Editing a nanobody against S-adenosylmethionine decarboxylase

The target is a bacterial S-adenosylmethionine decarboxylase: MTHDAADFRGVPGSLLRDQAALSGLLIAAAGAAGLTTVEPPVMRLLPRGGLVIVLLLDLGHVALHTVPDEGVLAFDLLVSASKDARKAIEVVTRRLNLRPARATHGDRG

The starting binder is a nanobody, numbered sequentially rather than by an antibody scheme: QVQLVESGGGLVQAGGSLRLSCAASGFTSDNYLMNWFRRAPGKEREFVAAIAVGDGDTFYTDSVQGRFTISRDHAKNTVSLQMNSLRPEDTAVYYCAATDLGSYPSNAYWGQGTRVTVSA

Structure prediction before any mutation:
């Protein structure tokens, strides 16, 4: 399994509160990595309008957390090593029009 | 109690159109996301389209972009999927699904599905 994480700063607060747009972002990112969304997103509201969104995939999961007051989106992907998780990060980078302030990649298991 | 009931499935020839409907009831708030998923024979369920009930934002999986349109009728509390230019690979059981954001954690609800068959 591989784990990929990316932190984005300077994200508009209105986007960081937008459940539908962020769900679509996760679905598109997973699809780019060759992963299939198999259930509707699971969401929680955090203090001050932040969101936790988790998306179950055929070969793993993807999640994000937002901190709207800080302009922060944290993205997290744990999937089969047979898939190219970098393509997911590329979609998020392009749709946010922001480079990650921090990104990590590692083997798990 | 949340209930989702799909209708409008059937047999259609390639290039044809169908309109699916999902009647939703029992939500405790107006804050929910409505989805269509589909499951083709021998494959896993996959996302097709979604609409946010509040602001009406929509999004689609790439394979249906430009051919399918999701919409909501506020008066009837229904969500529809207009499927145009149908292809044999669109053959599947189509499921309406919802995330109710008025509960903690959010719950997912599913309809029973409606079968769509696209013949060559």
């Amino acid at each position: 399994m591989t784990h990929d994480a990316a932190d984005f700063r300077g994200v508009p607060g209105s986007l960081l509160r937008d459940q539908a747009a962020l769900s679509g972002l996760l679905i598109a990112a997973a699809g780019a990595a060759g992963l299939t969304t198999v259930e509707p997103p699971v969401m929680r509201l955090l203090p001050r309008g932040g969101l936790v969104i988790v998306l179950l995939l055929d070969l793993g999961h993807v999640a994000l957390h937002t901190v709207p007051d800080e302009g922060v989106l944290a993205f997290d992907l744990l999937v089969s090593a047979s898939k190219d998780a970098r393509k997911a990060i590329e979609v998020v980078t392009r749709r946010l029009n922001l480079r990650p302030a921090r990104a990590t990649h590692g083997d798990r298991g | 109690q949340v209930q989702l009931v799909e209708s409008g499935g059937g047999l259609v020839q390639a290039g044809g159109s169908l309109r699916l409907s999902c009647a939703a009831s029992g939500f405790t708030s107006d804050n929910y996301l409505m989805n269509w998923f589909r499951r083709a024979p021998g494959k896993e369920r996959e996302f097709v389209a979604a609409i946010a009930v509040g602001d009406g934002d929509t999004f689609y999986t790439d394979s249906v972009q430009g051919r399918f349109t999701i919409s909501r009728d506020h008066a009837k509390n229904t969500v529809s999927l207009q499927m145009n230019s149908l292809r044999p690979e669109d053959t599947a059981v189509y499921y309406c699904a919802a995330t109710d954001l008025g509960s903690y954690p959010s719950n997912a609800y599913w309809g029973q599905g409606t079968r769509v068959t696209v013949s060559a």

Every structure and every verdict on binding here comes from computation, not from experiment.

Q: The first round changes the binder's Asp57 to Glu. Asp57, in CDR2, sits near a like charge, the target's Asp18. Does this variant bind more tightly than the starting design?

A: No, it is predicted to bind about as tightly, so the starting design remains the incumbent. Glu57 only grazes the target's Ala21, and the longer acid apparently finds no useful partner in this pose.

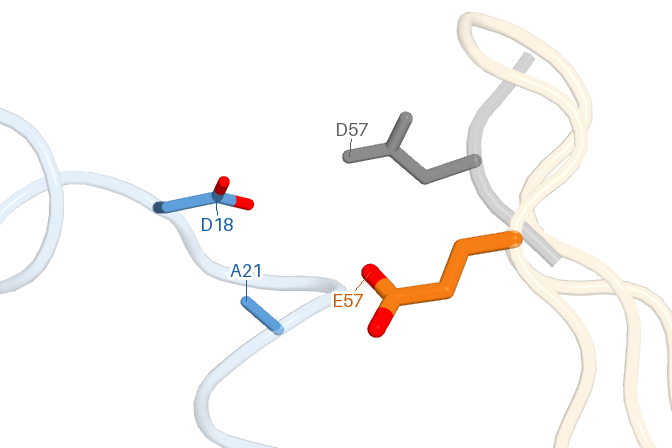
Binder Asp57 to Glu, with the old side chain in gray, the new one in orange and the target's Asp18 and Ala21 in blue. In every panel, a dashed line is a polar contact in that particular model; the discussion ignores those that don't recur across predictions.

Q: In the binder's CDR3, Thr99 brushes the target's Pro40 and Pro41, and Tyr104 brushes its Arg44 and Leu45. Can a variant with Thr99 to Asp and Tyr104 to Asn out-bind the incumbent?

A: No, it falls far short in the prediction, and no reliable pose emerges. Burying an acid beside two prolines may be costly, though the effects of the two edits cannot be separated.

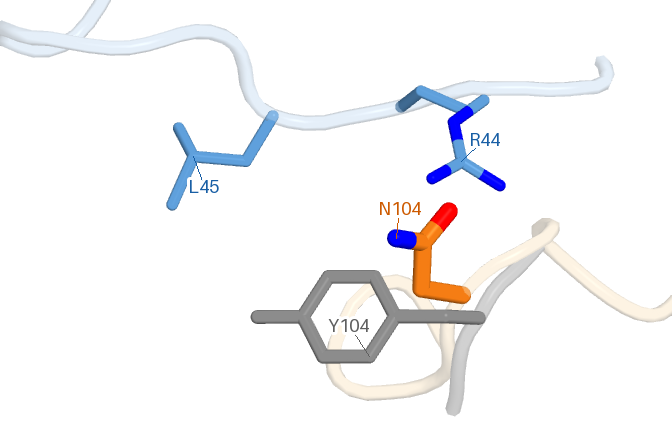
Binder Tyr104 to Asn, overlaid on the incumbent's pose, with the target's Arg44 and Leu45.

Q: Suppose CDR3 takes Pro105 to Glu and Ala108 to Asp. Pro105 lightly touches the target's Met43 and Arg44, while Ala108 rests on its Pro40. What happens to binding?

A: Predicted binding decreases, and the binder cannot be placed with confidence. Aspartate is plausibly a poor neighbour for the target's nonpolar proline ring, and losing the binder's own proline may loosen the loop.

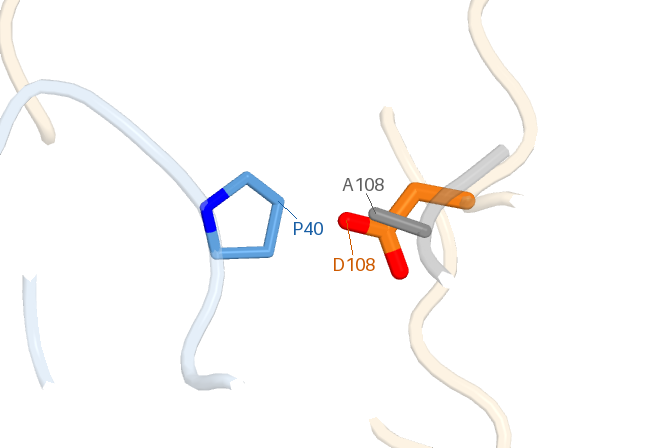
Binder Ala108 to Asp, beside the target's Pro40.

Q: The binder's Asn31, in CDR1, just reaches the target's Gln19. Does Asn31 to Asp reduce affinity?

A: No, predicted affinity seems steady. Asp31 holds no lasting contact, while the binder's Tyr104 now leans on the target's Gln19. The original asparagine contact probably contributes little.

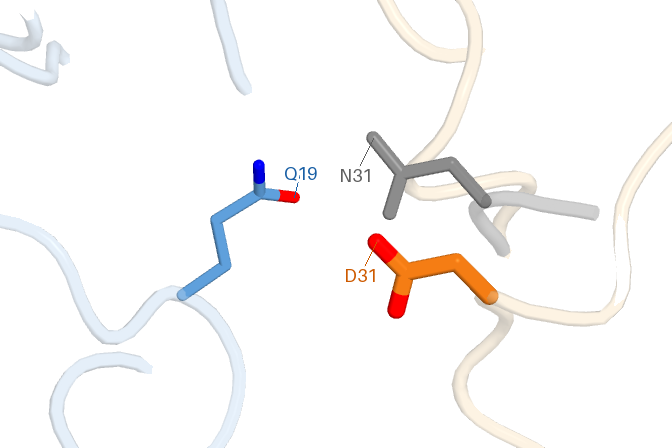
Binder Asn31 to Asp, shown with the target's Gln19.

Q: This round pairs Asp55 to Glu with Tyr104 to His. The binder's Asp55, in CDR2, lies near the target's acidic Asp18, and Tyr104 skims the target's Arg44 and Leu45. Does the pair lower affinity?

A: No, it leaves computed affinity about as it is. His104 settles against the target's Leu45, Glu55 has no regular partner, and the binder's framework Glu44 loses contact with the target's Asp58. These small changes may cancel, and position 55 is still negative.

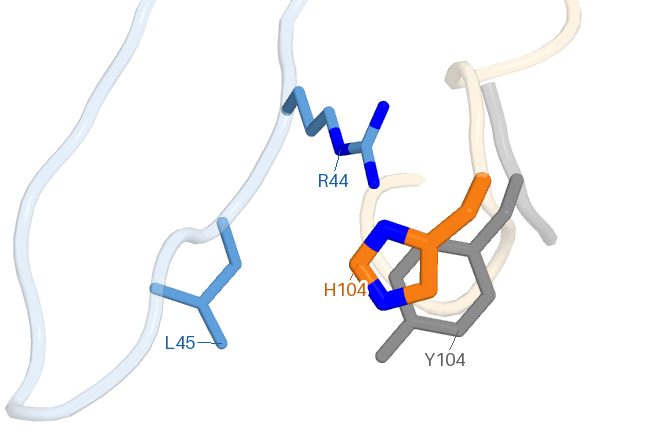
Binder Tyr104 to His, with the target's Arg44 and Leu45.

Q: The binder's Phe59, in CDR2, lies against Ala20 and Gly24 of a target helix, while Asn31 grazes the target's Gln19. In your view, do Asn31 to Ser and Phe59 to Ala make the binder stick better?

A: No, they make predicted binding worse and leave no trustworthy pose. Small helix residues offer a flat surface that an aromatic ring can cover and alanine cannot. Losing the ring is the likelier cause, although the serine may contribute.

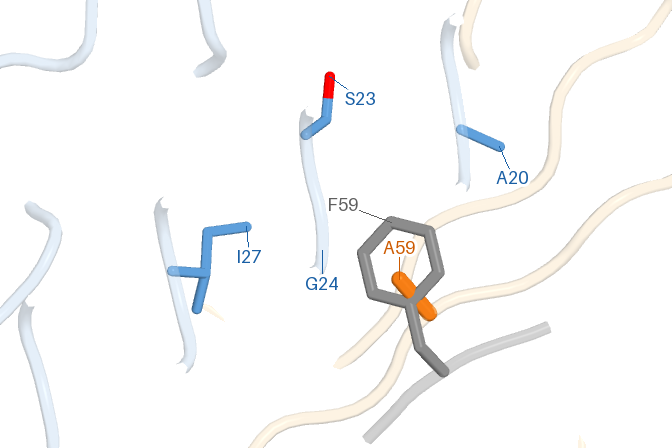
Binder Phe59 to Ala, with the target's Ala20, Ser23, Gly24 and Ile27.

Q: Take Asn31 to Leu with Thr99 to Glu. The old binder residues make only glancing contact, Asn31 with the target's Gln19 and Thr99 with its Pro40 and Pro41. Does this variant bind more tightly than the incumbent?

A: No, it is predicted to bind less tightly, and its placement is uncertain. Both acids tried at position 99 appear in losing variants, which suggests that a negative charge is unwelcome there, but neither is tested alone.

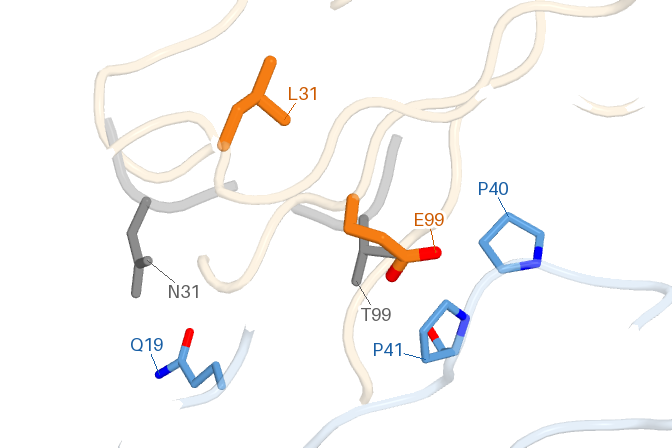
Binder Thr99 to Glu and Asn31 to Leu, with the target's Gln19, Pro40 and Pro41.

Q: In CDR3, Leu101 presses against the target's Gln19 and Met43, and Ala108 against its Pro40. Can a variant with Leu101 to Phe and Ala108 to His out-bind the incumbent?

A: No, the prediction is a tie. Phe101 keeps the leucine's partners and adds the target's Ala20. His108 touches the target's Pro40 and Val42 and hydrogen-bonds to its Pro41 backbone. The binder's Asn31 gains a hydrogen bond to the target's Gln19, while binder Glu44 leaves target Asp58. The richer contacts do not explain the tie.

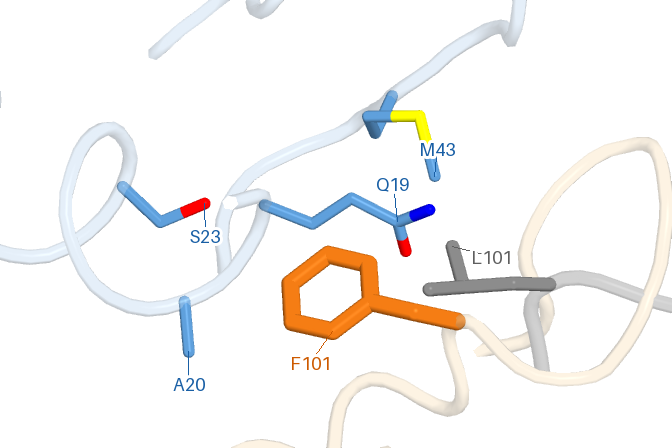
Binder Leu101 to Phe, with the target's Gln19, Ala20, Ser23 and Met43.

Q: Suppose the edits are Leu33 to Tyr and Asp57 to His. The binder's Leu33, in CDR1, sits on the target's Pro41, and Asp57 is close to the target's Asp18. What happens to binding?

A: Predicted binding decreases sharply, with no dependable pose. Tyrosine may be too bulky for the space leucine occupies, outweighing any relief of charge repulsion, though the histidine could also be responsible.

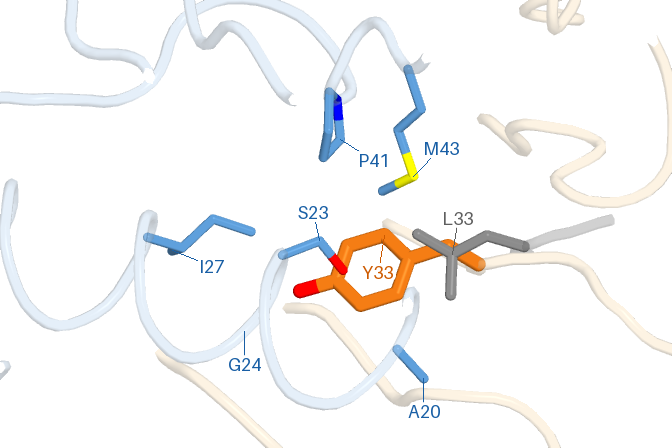
Binder Leu33 to Tyr, with the target's Ala20, Ser23, Gly24, Ile27, Pro41 and Met43.

Q: The binder's Phe59 covers the target's Ala20 and Gly24, and binder Pro105 skirts target Met43 and Arg44. Do Phe59 to Thr and Pro105 to Glu reduce affinity?

A: Yes, predicted affinity seems to decrease, and the complex is too uncertain to read contacts from. Losing the aromatic ring and replacing the proline have each featured in an earlier loss, so either or both may matter.

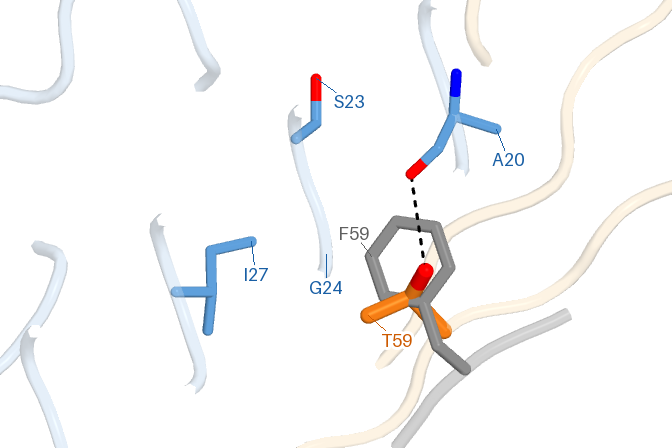
Binder Phe59 to Thr, with the target's Ala20, Ser23, Gly24 and Ile27.

Q: In CDR3, Ser103 has no consistent target contact and Tyr104 only brushes the target's Arg44 and Leu45. Do Ser103 to Gly and Tyr104 to Glu lower affinity?

A: No, they leave modelled affinity much as it is, and the starting design is still the incumbent. Neither new residue holds on to the target, so this stretch of the loop seems tolerant. Glu104 forms no salt bridge with the target's Arg44.

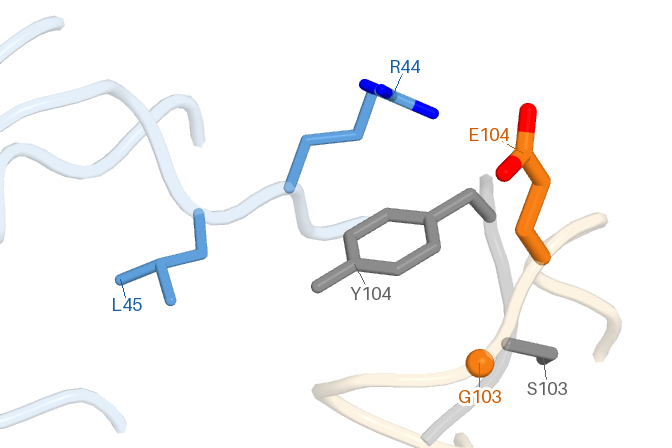
Binder Tyr104 to Glu and Ser103 to Gly, with the target's Arg44 and Leu45.

Q: Consider Asp55 to Thr with Tyr104 to Glu. The binder's Asp55 neighbours the target's like-charged Asp18, and Tyr104 grazes the target's Arg44 and Leu45. Would you expect the binder to stick better?

A: Yes, the pair improves predicted binding, and both edits pass into a new incumbent. Neither new residue makes a stable contact, and binder Glu44 parts from target Asp58. Relief of repulsion from Asp18 is a plausible reason, since one variant that keeps an acid at 55 and another that carries Glu104 only tie. Still, no round isolates Thr55.

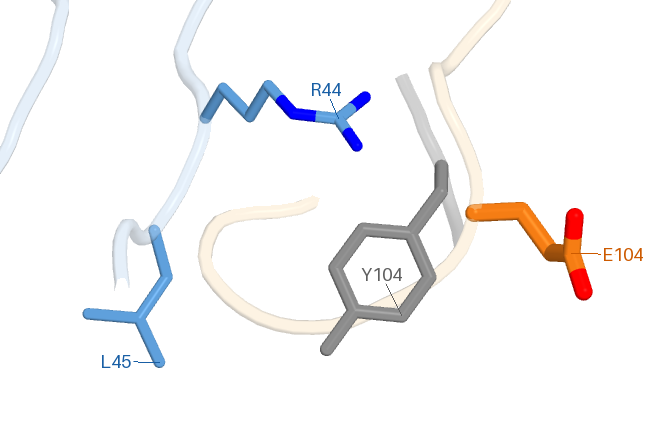
Binder Tyr104 to Glu, with the target's Arg44 and Leu45.

Q: The incumbent's Leu101 lies against the target's Gln19 and Met43, and its backbone hydrogen-bonds to that glutamine. Does the Leu101 to Gly variant bind more tightly?

A: Yes, it is predicted to bind far more tightly, and it becomes the incumbent. Gly101 only skims the target's Gln19, Met43 and Leu45. Elsewhere, binder Leu33 shifts from target Pro41 to Ser23, binder Thr99 meets target Met43, and binder Asp57 is no longer close to target Asp18. Removing the side chain, or freeing the backbone, probably lets the whole binder seat better.

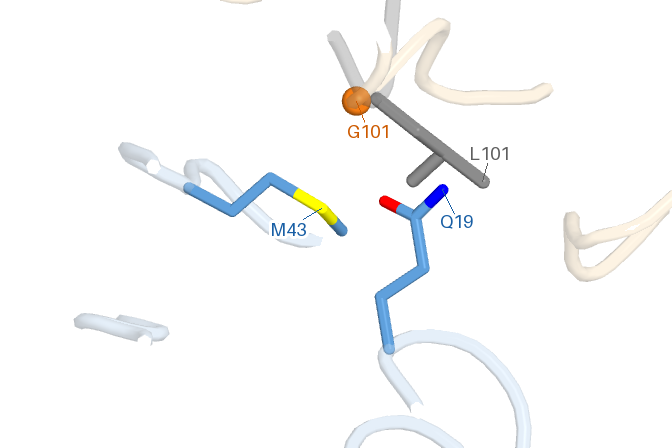
Binder Leu101 to Gly, with the target's Gln19 and Met43.

Q: Ser106, in CDR3, nestles against Met43 on a target strand and hydrogen-bonds to its backbone. Can the Ser106 to Trp variant out-bind the incumbent?

A: No, it is predicted to fall short. Trp106 spreads over the target's Met43, Arg44 and Leu45, but the hydrogen bond is gone. This strand seems to prefer a small polar partner to a broad ring.

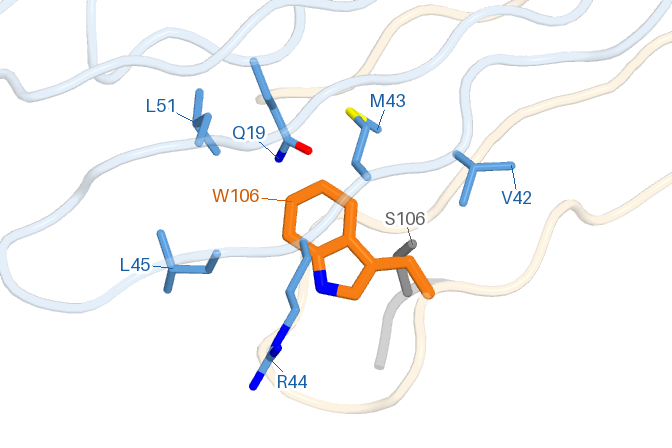
Binder Ser106 to Trp, with the target's Gln19, Val42, Met43, Arg44, Leu45 and Leu51.

Q: Suppose the binder takes Val53 to Ile and Gly101 to Leu. Val53, in CDR2, has no lasting target contact, and Gly101 lightly touches the target's Gln19, Met43 and Leu45. What happens to binding?

A: Computed binding decreases greatly. Ile53 finds no partner, while Leu101 regains its old contacts with the target's Gln19 and Met43. Binder Leu33 returns from target Ser23 to Pro41, and binder Asp57 again approaches target Asp18. This reversal supports the idea that leucine at 101 imposes a poorer fit.

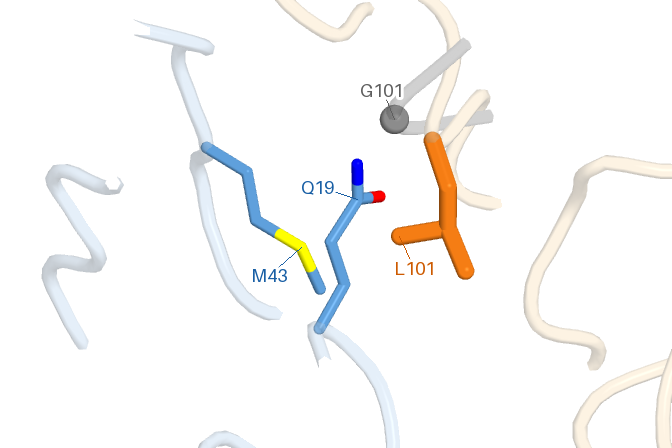
Binder Gly101 to Leu, with the target's Gln19 and Met43.

Q: In CDR3, Ala98 just reaches the target's Pro40, and Gly102 its Gln19. Do Ala98 to Lys and Gly102 to Tyr reduce affinity?

A: Yes, predicted affinity seems to drop steeply. Lys98 has no steady partner, and Tyr102 lies on the target's Gln19 and Leu45. Binder Asn31 gains a hydrogen bond to target Asp18 and binder Ala52 meets target Ala20, but binder Ser106 loses its snug fit against target Met43. Either large residue may distort the loop.

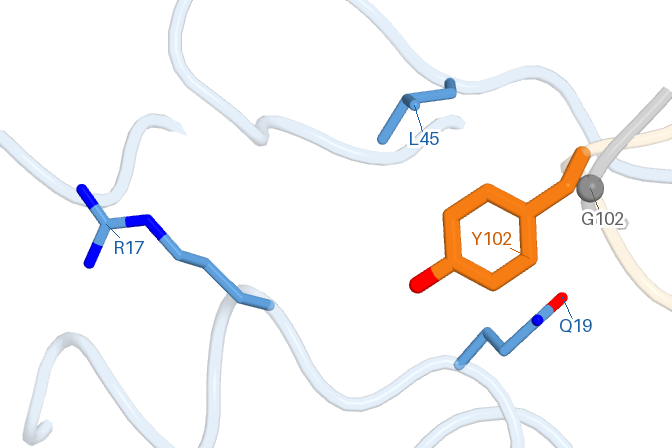
Binder Gly102 to Tyr, with the target's Arg17, Gln19 and Leu45.

Q: The incumbent's Asp57 makes no regular target contact, and its Gly102 grazes the target's Gln19. Do Asp57 to Glu and Gly102 to Ser lower affinity?

A: No, they raise predicted affinity, and both are kept. Glu57 forms a salt bridge with the target's Arg95, Ser102 still only grazes Gln19, and binder Leu33 adds contact with target Ala20. Asp57 to Glu alone ties in the first round, so the reseated binder may be what brings the arginine within reach. The serine's share remains unknown.

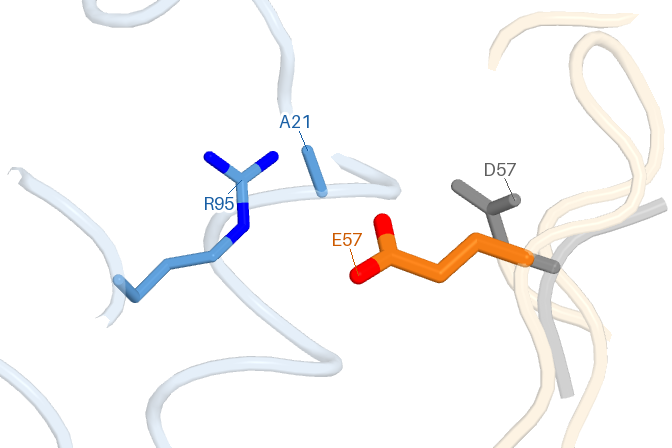
Binder Asp57 to Glu, with the target's Ala21 and Arg95.

The best design overall carries Asp55 to Thr, Asp57 to Glu, Leu101 to Gly, Gly102 to Ser and Tyr104 to Glu. It is predicted to bind far better than the start, with a confidently modelled interface.

Its sequence is: QVQLVESGGGLVQAGGSLRLSCAASGFTSDNYLMNWFRRAPGKEREFVAAIAVGTGETFYTDSVQGRFTISRDHAKNTVSLQMNSLRPEDTAVYYCAATDGSSEPSNAYWGQGTRVTVSA

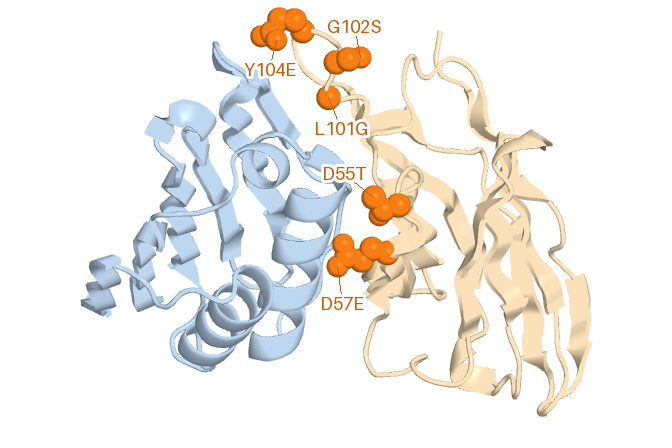
The whole final complex, with the target in pale blue, the binder in pale orange and the side chains that differ from the start as orange spheres.

Q: What does this target want from a binder?

A: The predictions favor a largely nonpolar face across the target's Thr37 to Pro41 loop and the nearby helix. The binder's framework aromatics Phe37, Phe47 and Trp110, never edited here, cover that loop, with hydrogen bonds to its backbone from binder Arg45 and the Phe47 main chain. Binder Ala97 and Ala108 sit against target Pro40, while binder Leu33 and Phe59 supply a medium aliphatic side chain and a flat ring for the helix.

In CDR3 they favor small residues: Thr99 and Ser106 to hydrogen-bond to the target's backbone at Pro41 and Met43, and above all Gly101, whose backbone bonds to the target's Gln19 in the final model. In CDR2 they favor a neutral residue at 55 and, with Gly101 present, a glutamate at 57 that reaches the target's Arg95.

They disfavor leucine at binder position 101 and tryptophan at 106. On the weaker evidence of paired edits, they also disfavor acids at 99, 105 and 108, bulky replacements at 33, 98 and 102, and loss of the ring at 59. Against this target, a side chain that touches more is often not predicted to bind better.